The surface that the binder covers is almost entirely helical, with leucine, valine and tyrosine side chains lying among polar and charged ones. It belongs to a tetratricopeptide repeat protein from Nocardia.

The target sequence, which may be one domain of that protein, is: DYYQQALELELEFGNRDSAASTYHQLGTVAQDQRRYEQAEDYYQQALELELEFGNRDSAASTYHQLGTVAQDQRRYEQAEDYYRQALQACLDSRDELRASQLAAVLSRCLTEAGHRDEAFKVLVEATINWRQLTGNFDTETLRLLAELRAQLDEDTVRAVLHGAEPAVAAELTRQLDQPHGP

The starting design is a helical minibinder of 94 residues: SEEERRELLAEIREELREELENIDEMTADEQVDFLRDAMQRLAEAIGGDTLEEALGLAAAVYQRLAEQLEDDEEKRQELQEVYLEFLQIIVDAN

Folding the sequences together gives this model.
């Protein structure tokens, strides 16, 4: 029984990797109770172990939650840093759906911090990556892009779009110019 | 003391190892009760330098039982409730 043998080894030696999962869950329990300092401490303990053992998927999740804890406390620079690390971890592991979701989270954080140009840039990059992988634009992301575009000068919008692949940028521009599109 | 907690945790680890050898002979209800007892024992040993190991043991026991009961959704939910109670005790104590 391979499962029984593996468990016996974990129990005999104490498994620091398994503790990371419990630290993370303690963080969520504390966060749900709005005990933000306690939640951050537990998440940092989980993160330390996850990075030590190279568990990138778990680390991405923990970075994401640390970002939400910071954002809930209006610590926007800290939240942005955590969200960018979560996003990078997802891109490195090629978890494209989760990367797209984190890009939206990061964009909202940047918008709340008053950095709408960066929020727009993050979403454009995510939208282009998603389009290249799936062949389609994500409707919710297009809606967010349209909302941000309306709040930016056209020179800023053009500069961000010119940084992207021309054919996709042109198609995205057409989508954003439609009266009932995003 | 820290030494007393370390000794208590070592005793609990050995007890859990022995009890898990008999997991196939337990009913699903007995497995839920076993988890509850294990979590209570681990909660008593948690503090200072024992925290990381105790959390690792808690995760290992919980995962093993959840795998044992993977086809019993009702009992997996009961296991999860027990585990969440354990986490709540730790959060409240600190």
């Amino acid at each position: 029984d391979y499962y029984q043998q593996a468990l016996e080894l974990e129990l005999e030696f104490g498994n620091r990797d398994s503790a990371a999962s419990t630290y993370h869950q303690l963080g969520t329990v504390a966060q749900d109770q709005r005990r933000y300092e306690q939640a951050e401490d537990y998440y940092q303990q989980a993160l330390e172990l996850e990075l030590e053992f190279g568990n990138r998927d778990s680390a991405a999740s923990t970075y994401h939650q640390l970002g939400t804890v910071a954002q809930d406390q209006r610590r926007y620079e800290q939240a942005e840093d955590y969200y960018r690390q979560a996003l990078q971890a997802c891109l490195d592991s090629r978890d494209e759906l989760r990367a797209s979701q984190l890009a939206a989270v990061l964009s909202r954080c940047l918008t709340e911090a008053g950095h709408r140009d960066e929020a727009f840039k993050v979403l454009v990059e995510a939208t282009i990556n998603w389009r290249q992988l799936t062949g389609n634009f994500d409707t919710e992301t297009l809606r967010l892009l349209a909302e941000l575009r309306a709040q930016l000068d056209e020179d800023t919008v053009r500069a961000v779009l010119h940084g992207a692949e021309p054919a996709v940028a042109a198609e995205l521009t057409r989508q954003l110019d439609q009266p009932h599109g995003p | 003391s820290e030494e007393e907690r370390r000794e208590l945790l070592a005793e609990i680890r050995e007890e859990l190892r022995e009890e898990l050898e008999n997991i196939d002979e337990m009913t699903a209800d007995e497995q839920v009760d076993f988890l509850r007892d294990a979590m209570q024992r681990l909660a008593e040993a948690i503090g200072g330098d024992t925290l990381e190991e105790a959390l690792g043991l808690a995760a290992a026991v919980y995962q093993r039982l959840a795998e044992q009961l993977e086809d019993d959704e009702e009992k997996r939910q009961e296991l999860q409730e027990v585990y969440l109670e354990f986490l709540q005790i730790i959060v409240d104590a600190n």

All structures and binding effects here are computed rather than measured, and may be mistaken. Each step edits the best design so far, called the parent.

In the A59G variant, predicted recognition of the target is better. Ala59, in the binder's third helix, rests against target Ser18, whereas glycine only grazes Ser18 and Thr22. Binder Leu57 gains contact with target Asn15, and binder Glu52 stops packing against target Arg16. Removing the methyl group may let the helix settle differently. The edit is kept.

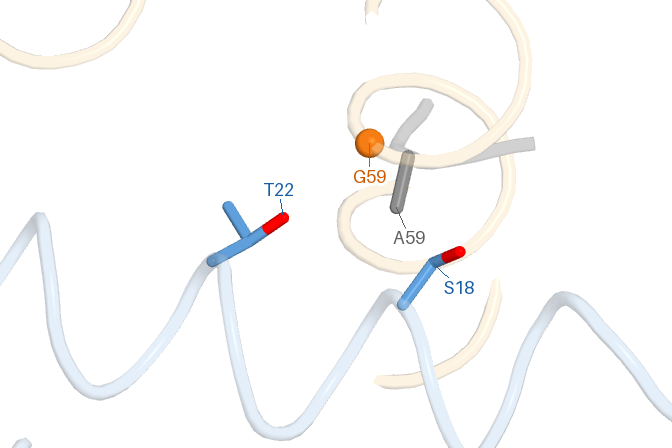
A59G beside target Ser18 and Thr22, with the old side chain gray, the new one orange and target residues blue. In every panel, a dashed line is a polar contact in that particular model; the text counts only contacts that most of the models share.

For A60F, the prediction is an improvement. The alanine, also in the third helix, scarcely reaches target Asn15 and Ser18, but phenylalanine lies against Leu7, Glu10 and Leu11, and binder Arg64 gains a salt bridge to that glutamate. The ring plausibly covers a leucine patch beyond the reach of a methyl group. This edit joins the parent.

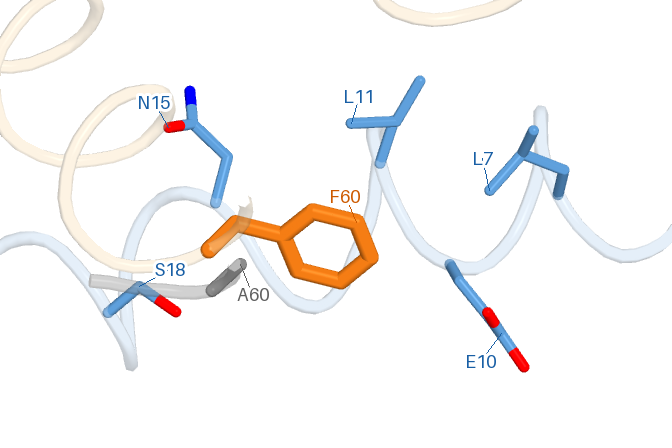
A60F with target Leu7, Glu10, Leu11, Asn15 and Ser18.

Versus the parent, the combination of L51V, E52R, L55E and N94P is predicted to bind far worse. No reliable complex emerges. In the parent, Glu52 pairs with target Arg16, and Leu55 nestles against target Thr22, Tyr23 and Leu26. Reversing one charge and burying another could both be costly, though neither change is isolated.

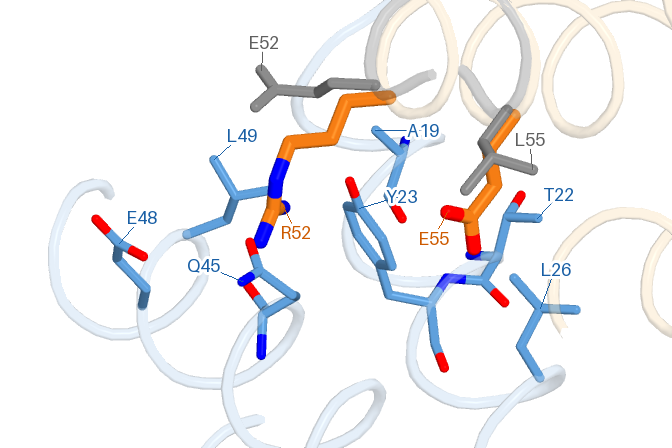
L55E and E52R overlaid on the parent's pose, near target Thr22, Tyr23, Leu26 and Leu49.

In the I90V variant, modelled recognition is essentially intact. Either side chain at this fourth-helix position touches target Leu26, so the extra carbon of isoleucine seems dispensable. The parent is retained.

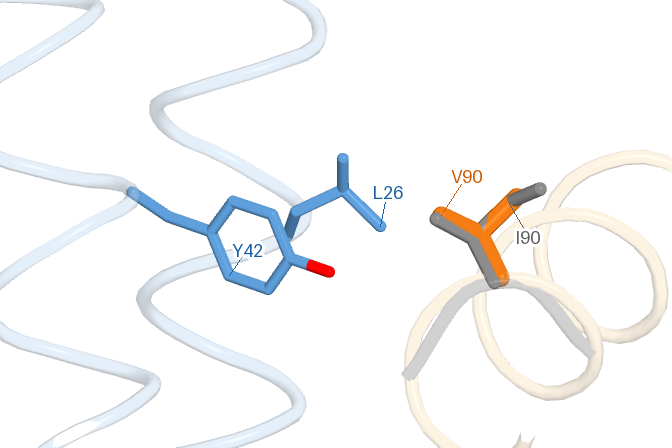
I90V with target Leu26 and Tyr42.

For R17Q, the prediction is a large setback. Arg17, in the binder's first helix, lies along target Leu7, Glu8 and Leu11, while glutamine finds no lasting contact. Binder Leu20 and Phe60 also lose target Leu7, and binder Glu21 loses target Gln4. The long arginine side chain probably supplies packing that steadies this whole end of the interface.

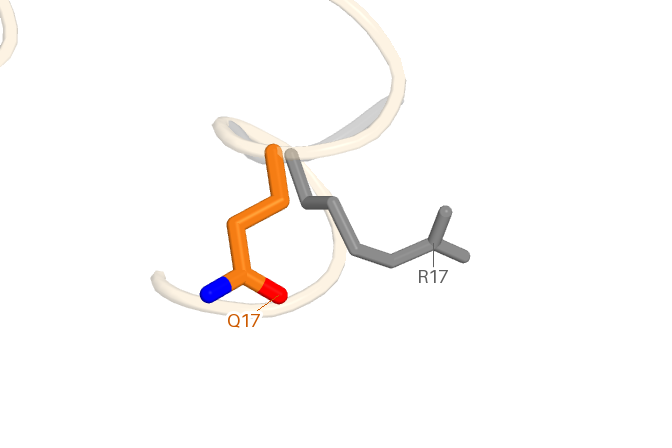
R17Q, with the parent laid onto the variant's pose.

Versus the parent, a variant carrying R17E, L51I, E53M and R64L is expected to bind far worse. Its placement on the target is uncertain. It gives up the binder's Arg17 and the salt bridge from Arg64 to target Glu10, and would set a negative charge near target Glu8. Any of these may contribute.

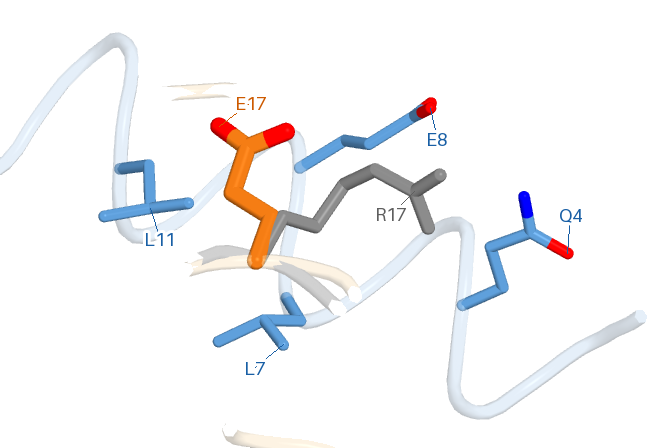
R17E on the parent's pose, with target Gln4, Leu7, Glu8 and Leu11.

In the Q88E variant, computed recognition is about the same. Gln88, in the binder's fourth helix, hydrogen-bonds to target Gln33, whereas glutamate only brushes Gln33 and Val29. Binder Leu20 also slips off target Leu7. Neither lost contact appears essential, but the edit is not adopted.

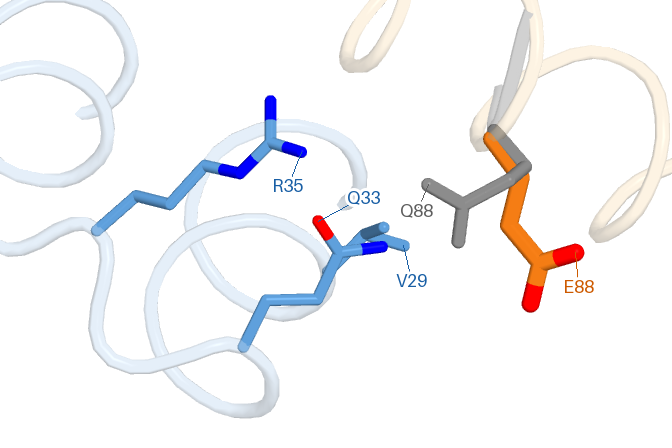
Q88E near target Val29, Gln33 and Arg35.

Taken together, R17S, E21D, L55I and R64N amount to a large predicted setback. The variant has no dependable bound arrangement. Binder Arg17 and Arg64 are again replaced, now alongside the residues that meet target Gln4 and the patch around target Tyr23. The R17Q result makes position 17 a suspect without clearing the others.

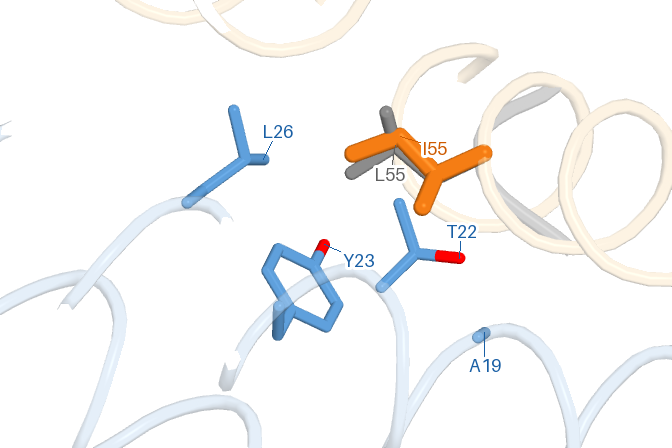
L55I on the parent's pose, facing target Ala19, Thr22, Tyr23 and Leu26.

Versus the parent, the set R17L, L51G, V91K and D92E binds far worse in the prediction. It cannot be placed with confidence. In the parent, Val91 fits against target Val29, Ala30 and Arg35, and Asp92 forms a salt bridge with that arginine. Lysine would bring positive charge to a partly nonpolar site beside an arginine, although the loss of binder Arg17 could be enough to explain the result.

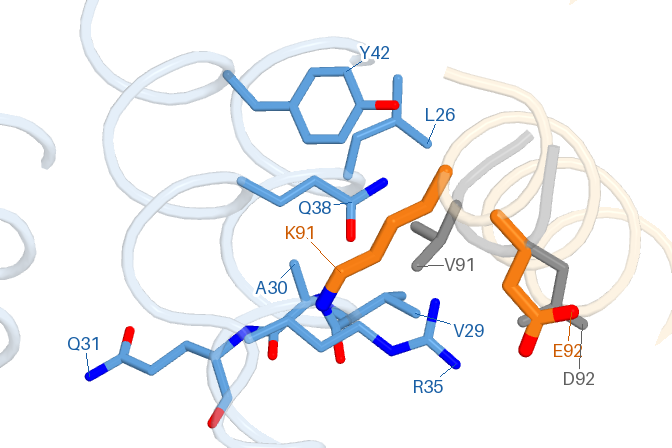
V91K and D92E on the parent's pose, near target Val29, Ala30, Arg35 and Gln38.

In the variant combining L51E, L55V, E81A and I90V, predicted recognition is better. In the binder's third helix, Leu51 hardly meets target Tyr23, but Glu51 both packs against it and forms a hydrogen bond. Binder Val55 keeps the leucine's packing on target Thr22, Tyr23 and Leu26 and adds Ala19, though the backbone hydrogen bond to Thr22 is lost. In the fourth helix, position 81 has no stable contact before or after, and Val90 still touches target Leu26. The new polar bond and the compact valine are plausible sources of the gain, but their effects cannot be separated. All four edits pass into the parent.

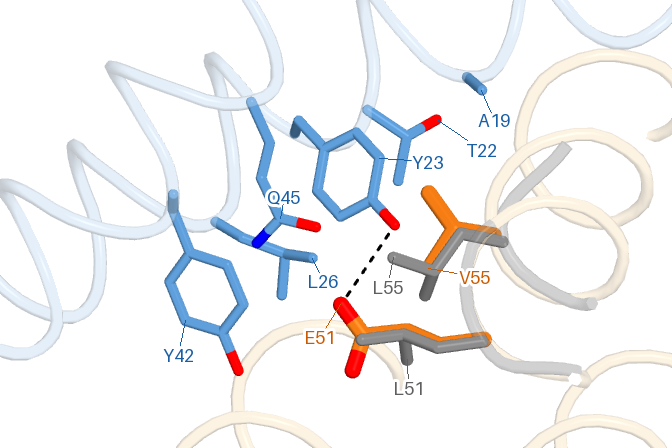
L55V and L51E with target Ala19, Thr22, Tyr23 and Leu26.

For L87E, the computed outcome is a large setback. Leu87, in the binder's fourth helix, sits on target Gln25, Leu26 and Val29, and with glutamate there no credible complex is found. The likely cause is the cost of taking a carboxylate out of water and pressing it onto a largely hydrophobic surface.

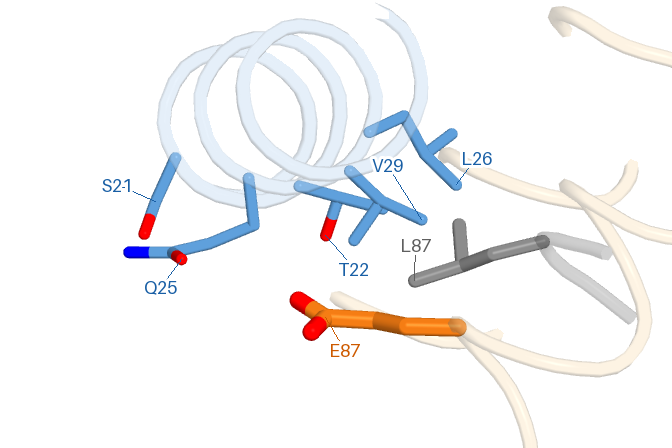
L87E with target Gln25, Leu26 and Val29.

Versus the parent, the combination of R17K, E21Q, V55P and L57E is predicted to bind far worse. Its binding geometry is unresolved. Proline could distort the third helix where Val55 meets the target, and Glu57 would put a charge near target Leu11. The first-helix edits also alter residues that pack against target Leu7, so the cause remains open.

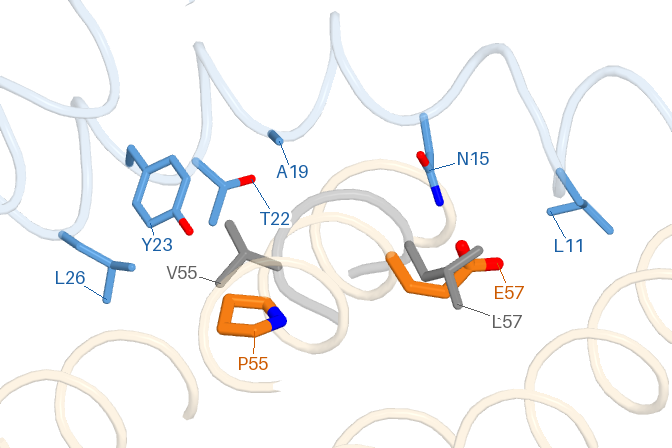
V55P and L57E on the parent's pose, near target Leu11, Asn15, Thr22 and Tyr23.

In the variant with E51W, E52Y, L57Y and Y83N, modelled recognition is far poorer. With no trustworthy complex, only the parent's contacts offer clues: Glu51 hydrogen-bonds to target Tyr23, Glu52 pairs with target Arg16, and Tyr83 hydrogen-bonds to target Thr22. Disrupting these pairings, crowding the third helix with aromatic rings, or both may be responsible.

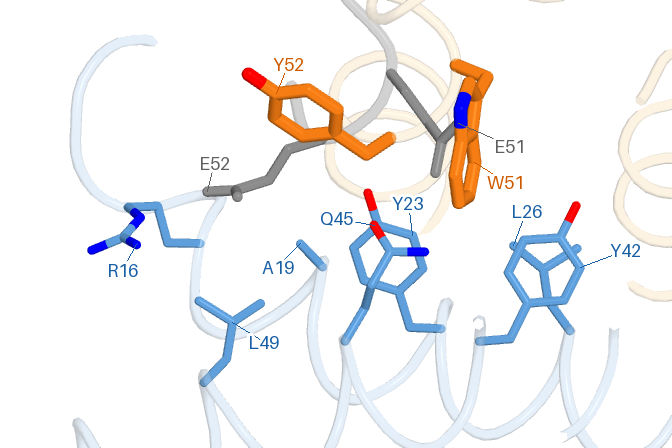
E52Y and E51W on the parent's pose, near target Arg16, Tyr23 and Leu49.

For I23V, the prediction is a neutral change. Neither residue at this first-helix position makes persistent contact with the target, which fits the outcome. The parent stands.

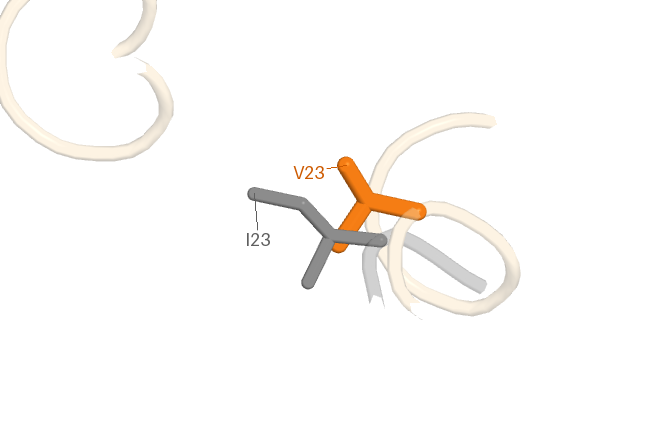
Close-up of the binder's I23V edit.

Versus the parent, L35M is expected to bind about equally well. This second-helix position does not engage the target in either form. Elsewhere, binder Val55 gains a backbone hydrogen bond to target Thr22 while binder Arg64 loses its salt bridge to target Glu10, shifts that no direct contact explains. The edit is not carried forward.

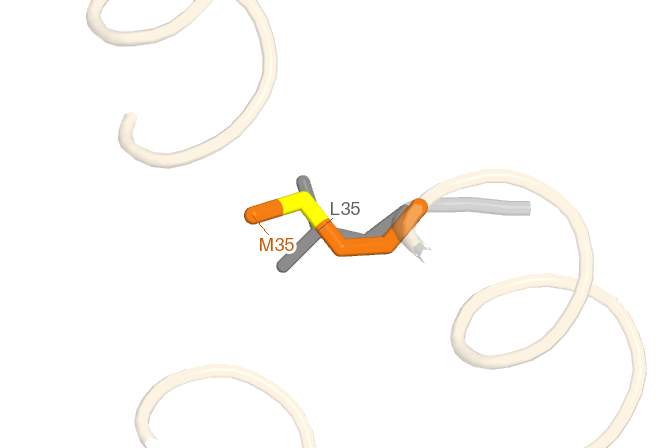
Close-up of the binder's L35M edit.

In the E21G variant, predicted recognition is essentially intact. Glu21, in the binder's first helix, hydrogen-bonds to target Gln4 and packs against Gln4 and Leu7, whereas glycine merely skims Leu7. These contacts apparently add little on balance, and the parent is unchanged.

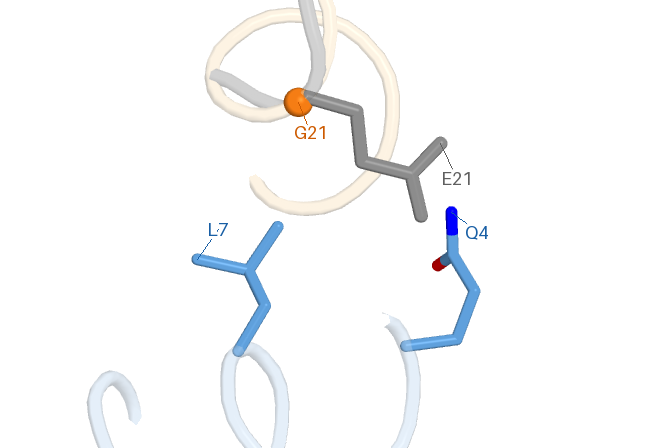
E21G with target Gln4 and Leu7.

The best design overall carries L51E, L55V, A59G, A60F, E81A and I90V. It is predicted to bind far better than the starting design, with a confidently modelled interface.

Its sequence is: SEEERRELLAEIREELREELENIDEMTADEQVDFLRDAMQRLAEAIGGDTEEEAVGLAGFVYQRLAEQLEDDEEKRQELQAVYLEFLQIVVDAN

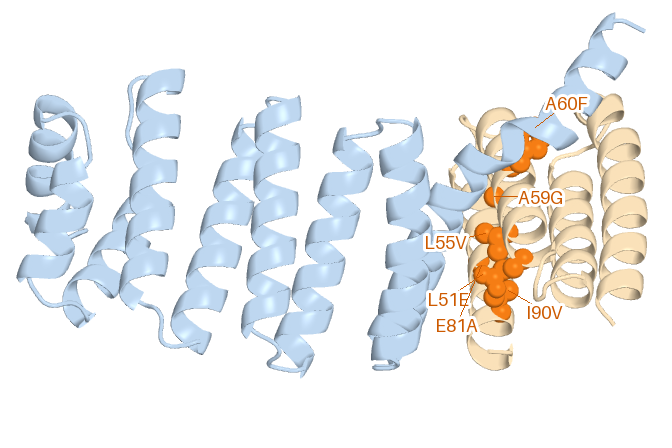
The final complex, with the target pale blue, the binder pale orange and side chains that differ from the start as orange spheres.

The predictions favor a binder that covers the target's nonpolar patches with its first, third and fourth helices. Around target Leu7 and Leu11, they favor arginine at binder position 17 and a phenyl ring at 60, with glycine beside it at 59. Along target Tyr23, Leu26 and Val29, the favored design places aliphatic side chains at binder positions 55, 87, 90 and 91, with either isoleucine or valine serving at 90. Single edits support the choices at 17, 59, 60 and 87, while the case for 55 and 91 rests on contacts and combined edits.

Polar pairs border this packing: binder Glu51, Glu52, Tyr83 and Asp92 meet target Tyr23, Arg16, Thr22 and Arg35, respectively, though none is tested alone. Binder positions 21, 23, 35 and 88 tolerate the substitutions tried. The predictions argue most directly against glutamate at 87 and against replacing Arg17, since every variant lacking it fares far worse. More tentatively, they discourage charge at 55 or 91, proline within the third helix, and bulky aromatics in place of the glutamates at 51 and 52.